Client: The target is a PilZ domain-containing protein from Methylobacterium.

Target sequence: MDEPSTATQTRLILPAICWNRYRADFYAVTADLSVTGLRFRSSVVPSPGEALSCSIRHAGSLEALVIEGGKEHFVARVIRAEAPLPVIVRRMLDLASEQNGGEVPQRVHPRFVPDRPDILVTMSCGTRIPGRLINVSASGAALRVDIPLEPGTRITLGQTPATVARCFEDGIGAAFLQTLSAGELGPHVTL

Starting binder: MSKKEKRRAKRLAKLAELEAEKKELEGEIEQMEKEGKTGEKLYINNRMDLVEAEFMIRYVKKQL

Folding the sequences together gives this model.
């Protein structure tokens, strides 16, 4: 059976910040990895021949050479990275495998909606109030609370110390004093 | 429920999750911009989370 002529592409969705000496920082997201390079989606489209520094979440820092661009995307070939290139490529392929295991792509280390969102919020005076987690990341959480809390207020979310970072209409965003480890993250997270 | 219906239900649930996250991120980003906090790590992380969510929303919508 003849295989149709198709390019092999591996879906890989990772957010990134990109820059060089001629451009202000801009945000992009990878779309796929192929033998030609790494494709990015971005409103800023650099020119072919331009070299970029990229910090790609979970994949690390690298330098890439833009080889083509189009409407809201560009393709760049990795030319240098903080780790040996085969290691970075393997890491990217492993991340892609993790991301593409189900019906819809999963965020690599995403914000998680906890399986058990109800928690106690303990204030510095010792008062405990109920809260309901909206999501959790390595560095913080968003949650609903019925009592207004001012930014800068020290609180404890379950057993996790945090500082109120901002207030919303019916909740808060809190920053953890200490970043959660990778093993603590996921729908199973307990604060 | 058929396999087709189960797949569509999963995609719709994922889309709702992503749209809710996008709305929260936009609110957080807008507030930090008003406060002049655009140089903070949290702001940069929120902007990176937003571009990721926006792309995933586009991707999931194409599958519906």
């Amino acid at each position: 059976m003849d295989e149709p002529s198709t390019a092999t592409q591996t879906r890989l969705i990772l957010p990134a910040i990109c820059w060089n000496r001629y451009r202000a920082d801009f945000y992009a997201v990878t779309a796929d990895l192929s033998v030609t390079g790494l494709r990015f989606r971005s409103s800023v489209v650099p020119s072919p021949g331009e070299a970029l520094s990229c910090s790609i979440r979970h994949a690390g820092s690298l330098e890439a050479l833009v080889i083509e661009g189009g409407k809201e995307h560009f393709v760049a070939r990795v030319i240098r990275a903080e780790a040996p290139l085969p290691v970075i490529v393997r890491r990217m392929l492993d991340l892609a495998s993790e991301q593409n295991g189900g019906e819809v792509p999963q965020r690599v280390h995403p914000r998680f909606v906890p399986d058990r969102p109800d928690i106690l919020v303990t204030m510095s005076c010792g008062t405990r109030i109920p809260g309901r987690l909206i999501n959790v990341s390595a560095s913080g959480a968003a949650l609903r609370v019925d009592i207004p809390l001012e930014p800068g207020t020290r609180i404890t979310l379950g057993q996790t110390p945090a500082t109120v970072a901002r207030c919303f209409e019916d909740g808060i965003g809190a920053a953890f004093l200490q970043t959660l480890s990778a093993g603590e993250l996921g729908p199973h997270v307990t604060l | 429920m058929s396999k087709k219906e189960k797949r569509r239900a999963k995609r719709l649930a994922k889309l709702a999750e992503l749209e809710a996250e996008k709305k929260e991120l936009e609110g957080e980003i807008e507030q930090m911009e008003k406060e002049g906090k655009t140089g903070e790590k949290l702001y940069i992380n929120n902007r990176m989370d937003l571009v990721e969510a926006e792309f995933m929303i586009r991707y999931v919508k194409k599958q519906l």

Consultant: Every structure and effect on binding here is a computed prediction, presumably a reasonable guess, but not a measurement.

Client: Is the binder's R11L mutant a stronger binder?

Consultant: Yes, it is predicted to be stronger, and it becomes the running best. On the binder's first helix, leucine rests against target V104, as arginine does. A nonpolar side chain plausibly suits that valine better than a charged one. Elsewhere, binder M56 gains contact with target P105, while binder R7 stops packing against target E103.

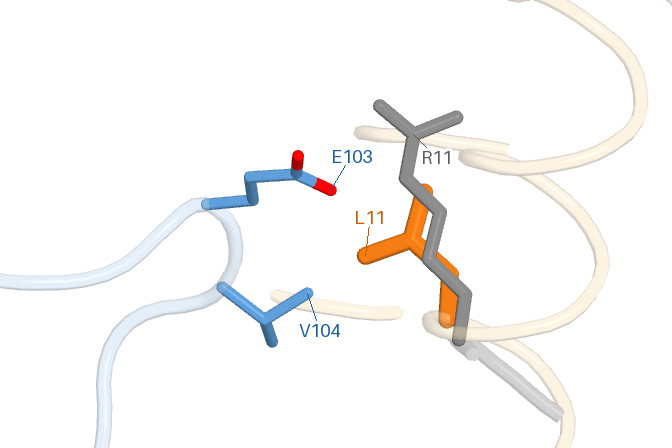
R11L beside target E103 and V104, with the old side chain in gray, the new one in orange and target residues in blue. Dashes in these pictures mark polar contacts in a single prediction; some don't hold up in repeat predictions, and the text doesn't count them.

Client: How does M48I affect the thermodynamic favourability of binding?

Consultant: Predicted favourability drops sharply, so M48 stays. From the second helix, this methionine nestles among target P15, A16, Y27 and R57. The isoleucine mutant cannot be placed reliably on the target, leaving no new contacts to compare. My inference is that the site needs methionine's flexible reach, which a shorter, branched side chain lacks.

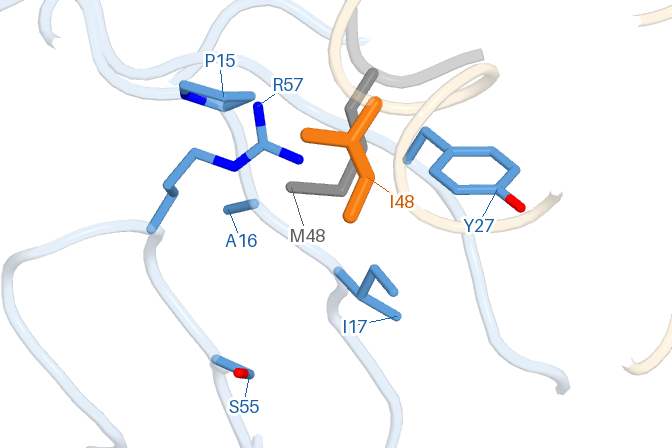
M48I with target P15, A16, I17, Y27, S55 and R57.

Client: How should E28K rank against the running best?

Consultant: Level with it in the predictions, so it is not adopted. Neither glutamate nor lysine at this first-helix position keeps in touch with the target, which may be why reversing the charge matters little. Binder Y59 loses its hydrogen bond to target R11 without evident cost.

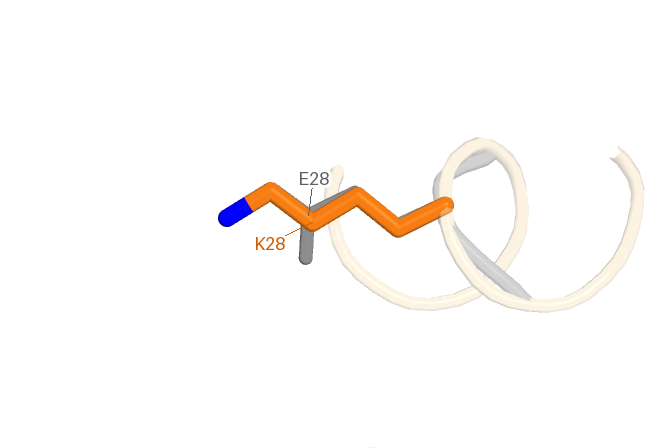
E28K, with the old binder laid onto the new pose and no target residue near enough to draw.

Client: Does N45M make a stronger binder?

Consultant: No, it is predicted to be weaker, and N45 stays. This second-helix asparagine makes a backbone hydrogen bond with target R57, whereas methionine only grazes that residue. A small polar side chain seems to suit the spot better than a longer, greasy one.

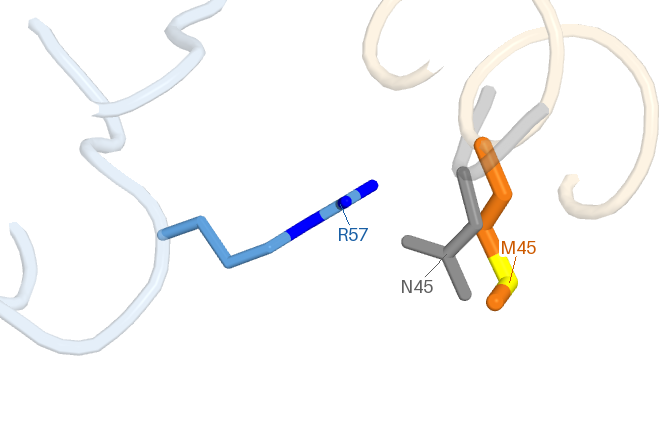
N45M next to target R57.

Client: What happens to the favourability of binding with K62E?

Consultant: It is computed to rise, making R11L+K62E the running best. Neither residue at this second-helix position holds a steady target contact in this comparison. The gains lie elsewhere: binder K14 hydrogen-bonds to target Q106, and binder Y59 and Q63 settle against target I13 and P105, respectively. Negative charge may suit the target's arginines, but no direct contact explains the result.

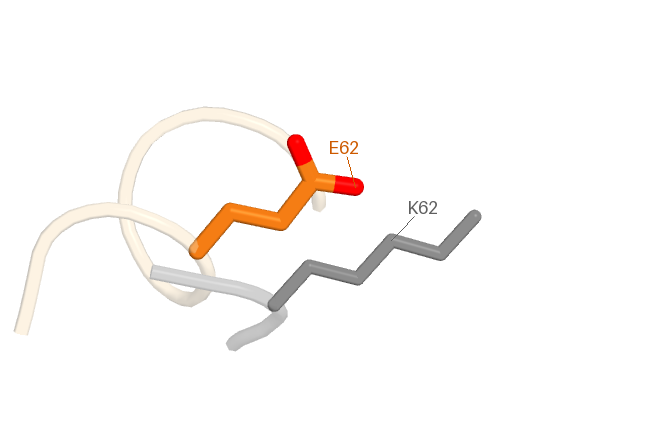
K62E, with no target residue close enough to show.

Client: Where does I44R rank against the running best?

Consultant: Above it in predicted binding, so I44R is carried forward. Isoleucine, on the second helix, only brushes target I17 and Y27, while arginine packs against I17. Arginine's hydrocarbon stem can cover a nonpolar surface while its charged tip stays in water, though that contact need not be the cause of the gain.

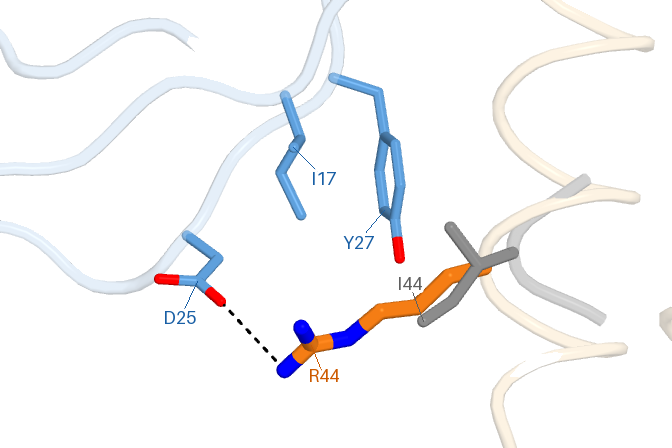
I44R with target I17, D25 and Y27.

Client: Is the K14R mutant a stronger binder?

Consultant: No, it is modelled as weaker, so K14 remains. This first-helix lysine lies against target Q106 and hydrogen-bonds to it, whereas arginine leans on target V104. Binder R7 also loses its hydrogen bond to the backbone of target E103, and binder Y59 and Q63 lose their packing on target I13 and P105. The charge is unchanged, so the bulkier tip may be unsettling the wider interface.

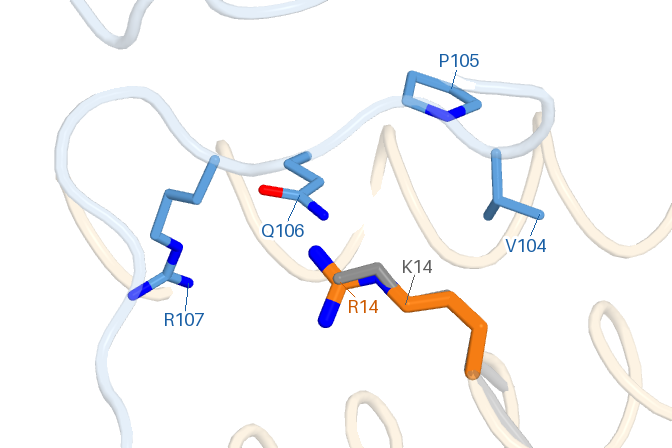
K14R with target V104, P105, Q106 and R107, the old binder laid onto the new pose.

Client: How is the favourability of binding affected by F55G?

Consultant: It goes up in the prediction, and F55G joins the running best. Phenylalanine, on the second helix, touches target R11, I13, V29, A31 and R41, while glycine hardly reaches I13 and V29. However, binder V51 now packs against target Y27 and A28, and binder R58 against target R41, although binder Q63 leaves target P105. Removing the ring may let the helix seat better, even though glycine is usually a poor helix former.

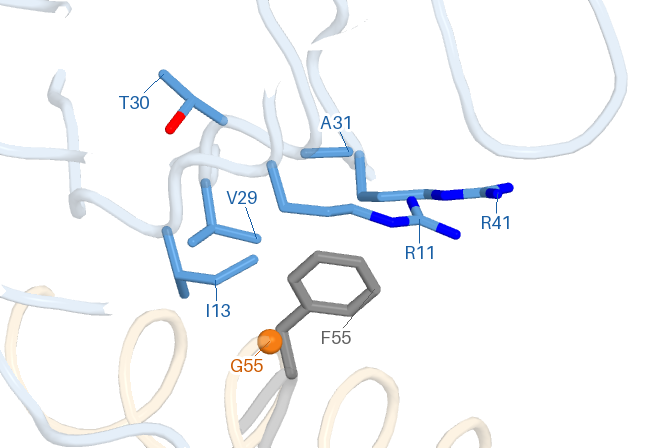
F55G among target R11, I13, V29, T30, A31 and R41.

Client: How does D49S rank beside the running best?

Consultant: Level in predicted binding, so D49 stays. The second-helix aspartate forms a salt bridge with target R57, which serine scarcely touches. Binder R7 also regains its packing against target E103. The bridge appears dispensable, perhaps because binder E52 pairs with the same arginine.

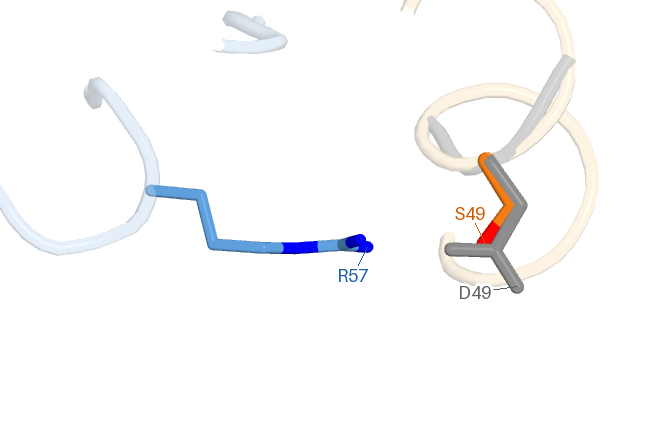
D49S beside target R57.

Client: Does R44G give a stronger binder?

Consultant: No, it is expected to bind about as well, and R44 is retained. In the running best, that arginine now only skims target I17, D25 and Y27, and glycine skims Y27 alone. Binder Q63 recovers contact with target P105. Since glycine serves equally well here, the earlier gain may owe more to removing isoleucine than to adding arginine.

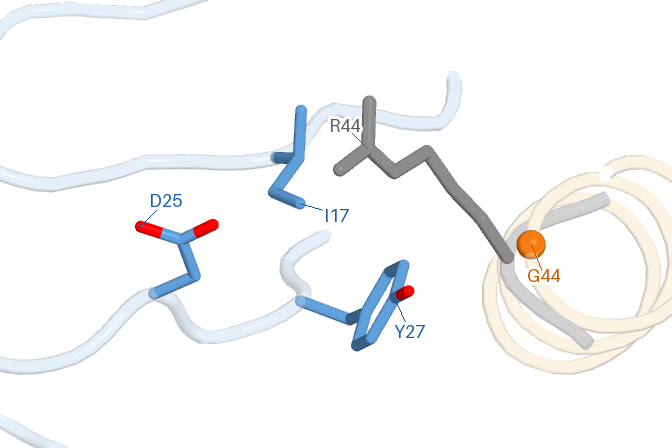
R44G with target I17, D25 and Y27.

Client: What does D49N do to the favourability of binding?

Consultant: It is essentially unaffected in the prediction, so aspartate stays. Asparagine replaces the salt bridge to target R57 with a hydrogen bond, and binder N45 gains a hydrogen bond to that arginine too. Together with the serine mutant, this suggests that binder position 49 does not need a charge.

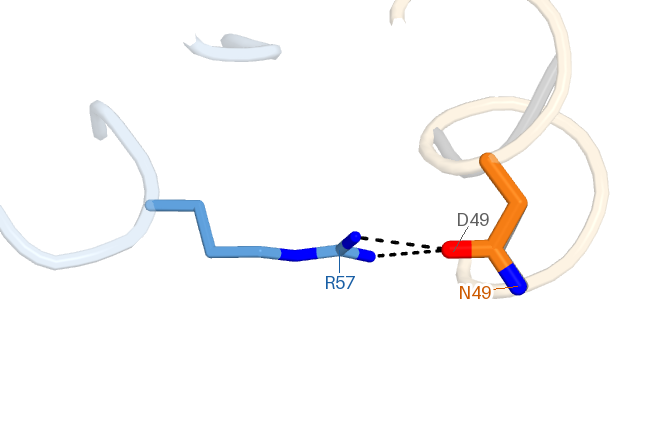
D49N next to target R57.

Client: Where should Y59I be placed relative to the running best?

Consultant: Alongside it in modelled binding, so Y59 remains. This second-helix tyrosine lies against target R11, I13, N100 and P105, and hydrogen-bonds to N100. Isoleucine loses N100 but keeps the others, while binder V60 and Q63 close in on target P105. Nonpolar packing may matter more here than the hydroxyl, or the added contacts may compensate.

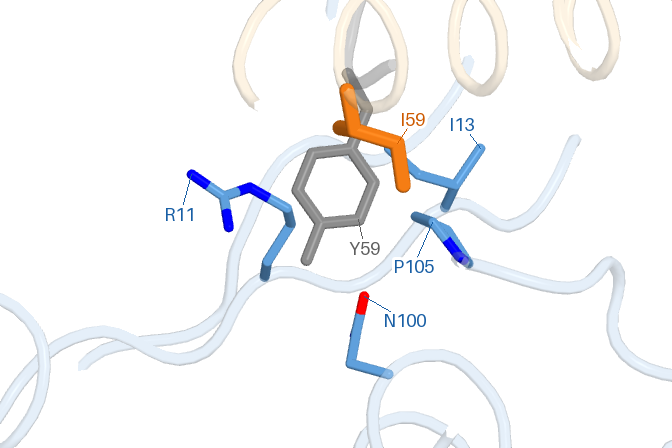
Y59I among target R11, I13, N100 and P105.

Client: Is the E52R mutant a stronger binder?

Consultant: No, the prediction is weaker binding, and E52 stays. From the second helix, glutamate packs against target P15 and R107 and forms a salt bridge with target R57. Arginine loses that bridge and lies against target P15 and Q106. The binder shifts, and its R7 and K10 lose their holds on target E103, although its N45 gains a backbone hydrogen bond with target R57. Placing a positive charge among the target's arginines is the likely problem.

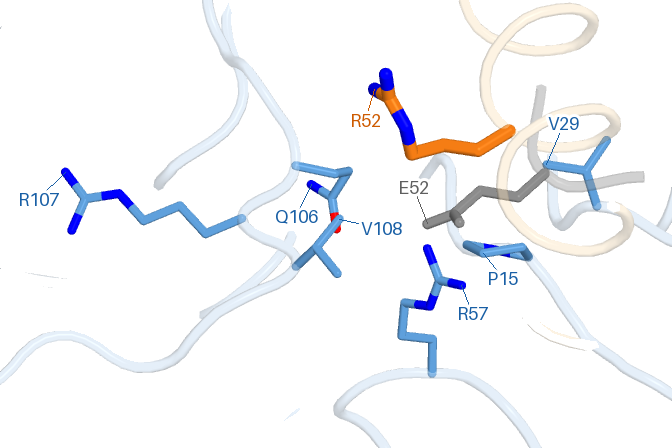
E52R with target P15, V29, R57, Q106, R107 and V108.

Client: How does the favourability of binding respond to R58K?

Consultant: It is computed to stay about the same, so R58 is kept. Both side chains reach from the second helix to rest against target R41, and both put a positive charge close to it. The swap presumably preserves the packing and any repulsion alike.

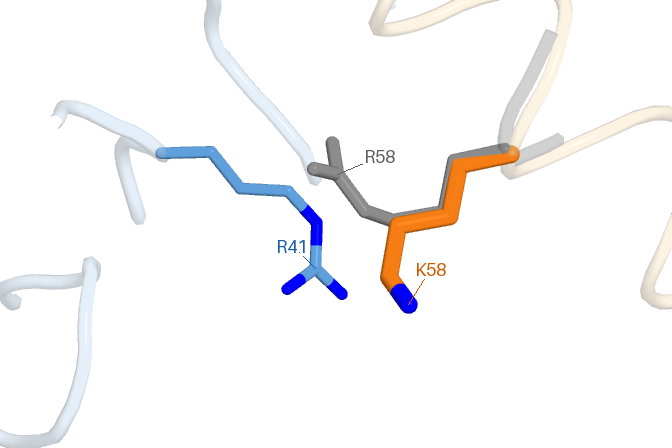
R58K beside target R41.

Client: How should G55E rank against the running best?

Consultant: The predictions put them level, and glycine stays. Where glycine barely meets target I13 and V29, glutamate packs against both and against target R41, and forms salt bridges with target R11 and R41. Binder V51, though, loses contact with target Y27. The charge pairing may just repay the cost of fitting a side chain back in.

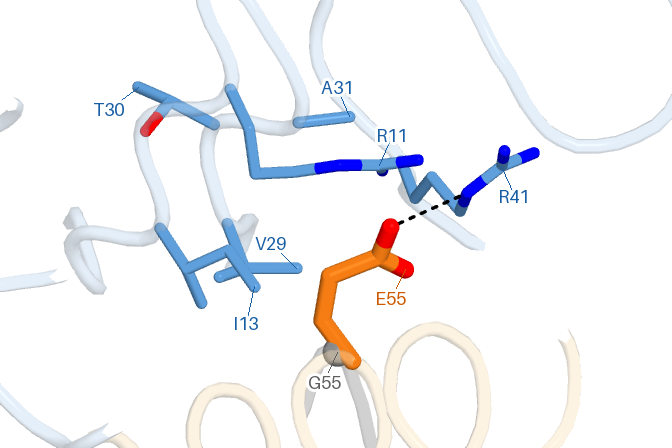
G55E among target R11, I13, V29, T30, A31 and R41.

Client: Does G55V make the binder stronger?

Consultant: No, it is predicted to be far weaker, and it is not adopted. Valine presses on target I13, V29 and R41, where glycine makes little contact. Binder V51 loses its packing on target P15 and A28, and binder K10 on target E103, although binder V60 and Q63 gain target P105. Unlike glutamate or phenylalanine, valine branches right beside the backbone, so it may wedge the helix out of position without any compensating salt bridge.

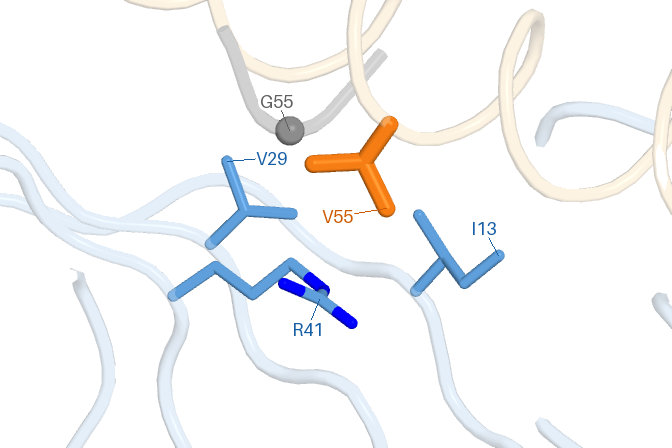
G55V with target I13, V29 and R41.

Client: How does K14E affect the thermodynamics of binding?

Consultant: Predicted favourability is about unchanged, so lysine stays. Glutamate gives up the hydrogen bond to target Q106 and only brushes target V104, P105 and Q106. That bond therefore looks optional, and the setback with K14R more likely reflects its wider disturbance.

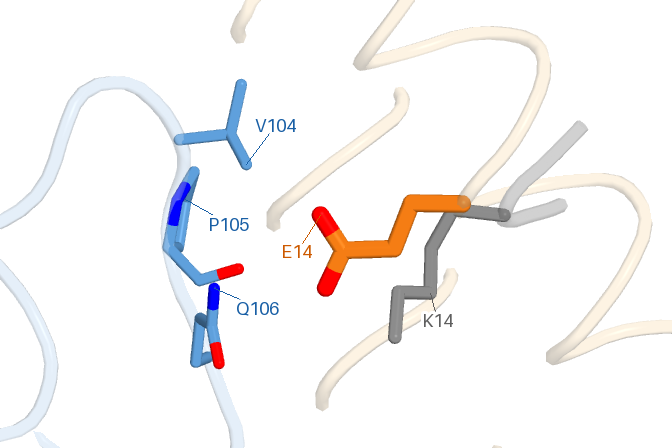
K14E near target V104, P105 and Q106.

Client: Where does L18K stand against the running best?

Consultant: Level with it in computed binding, so L18 is kept. Either side chain on the first helix makes only glancing contact with target R107. Binder E21 loses its salt bridge to that arginine, with no apparent penalty.

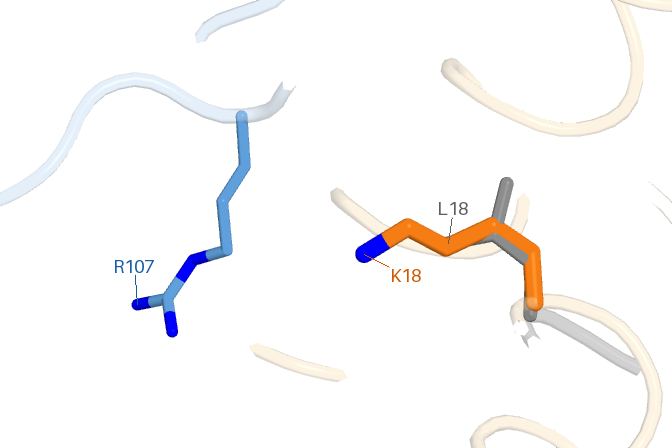
L18K beside target R107.

Client: Which design is best overall?

Consultant: R11L+I44R+F55G+K62E, which ranks far above the start in predicted binding and has a confidently modelled interface. In this complex, binder E62 forms a salt bridge with target R11.

Final sequence: MSKKEKRRAKLLAKLAELEAEKKELEGEIEQMEKEGKTGEKLYRNNRMDLVEAEGMIRYVKEQL

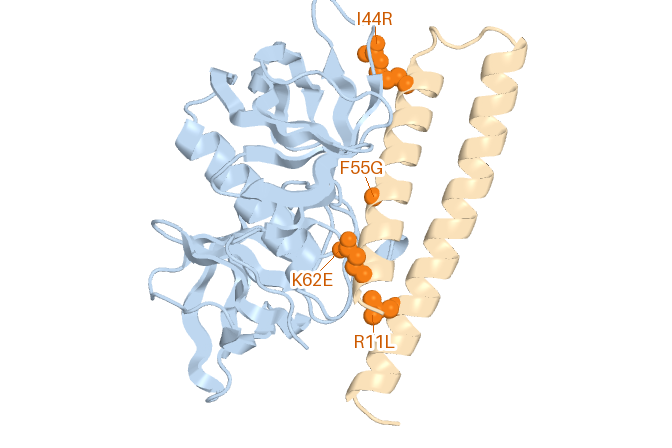
The whole final complex, with the target in pale blue, the binder in pale orange and side chains that differ from the start as orange spheres.

Client: What does this target want from a binder?

Consultant: The predictions favour a second helix seated closely against the target's strands. Binder position 48 prefers flexible methionine against target P15, A16, I17 and Y27, and position 52 prefers glutamate paired with target R57. Binder position 55 does best with glycine, which seems to let binder V51 pack, or with glutamate, which pairs with target arginines. Polar asparagine is favoured at binder position 45 and glutamate at 62, while 59 accepts tyrosine or isoleucine against target I13 and P105. On the first helix, nonpolar L11 suits target V104.

The predictions argue against isoleucine at binder position 48 and valine at 55 above all. They also disfavour arginine at 14 or 52, methionine at 45, isoleucine at 44 and phenylalanine at 55. Binder positions 18, 28, 49 and 58 tolerate the mutations tried. Throughout, a side chain's effect on its neighbours' fit appears to matter as much as its own contacts.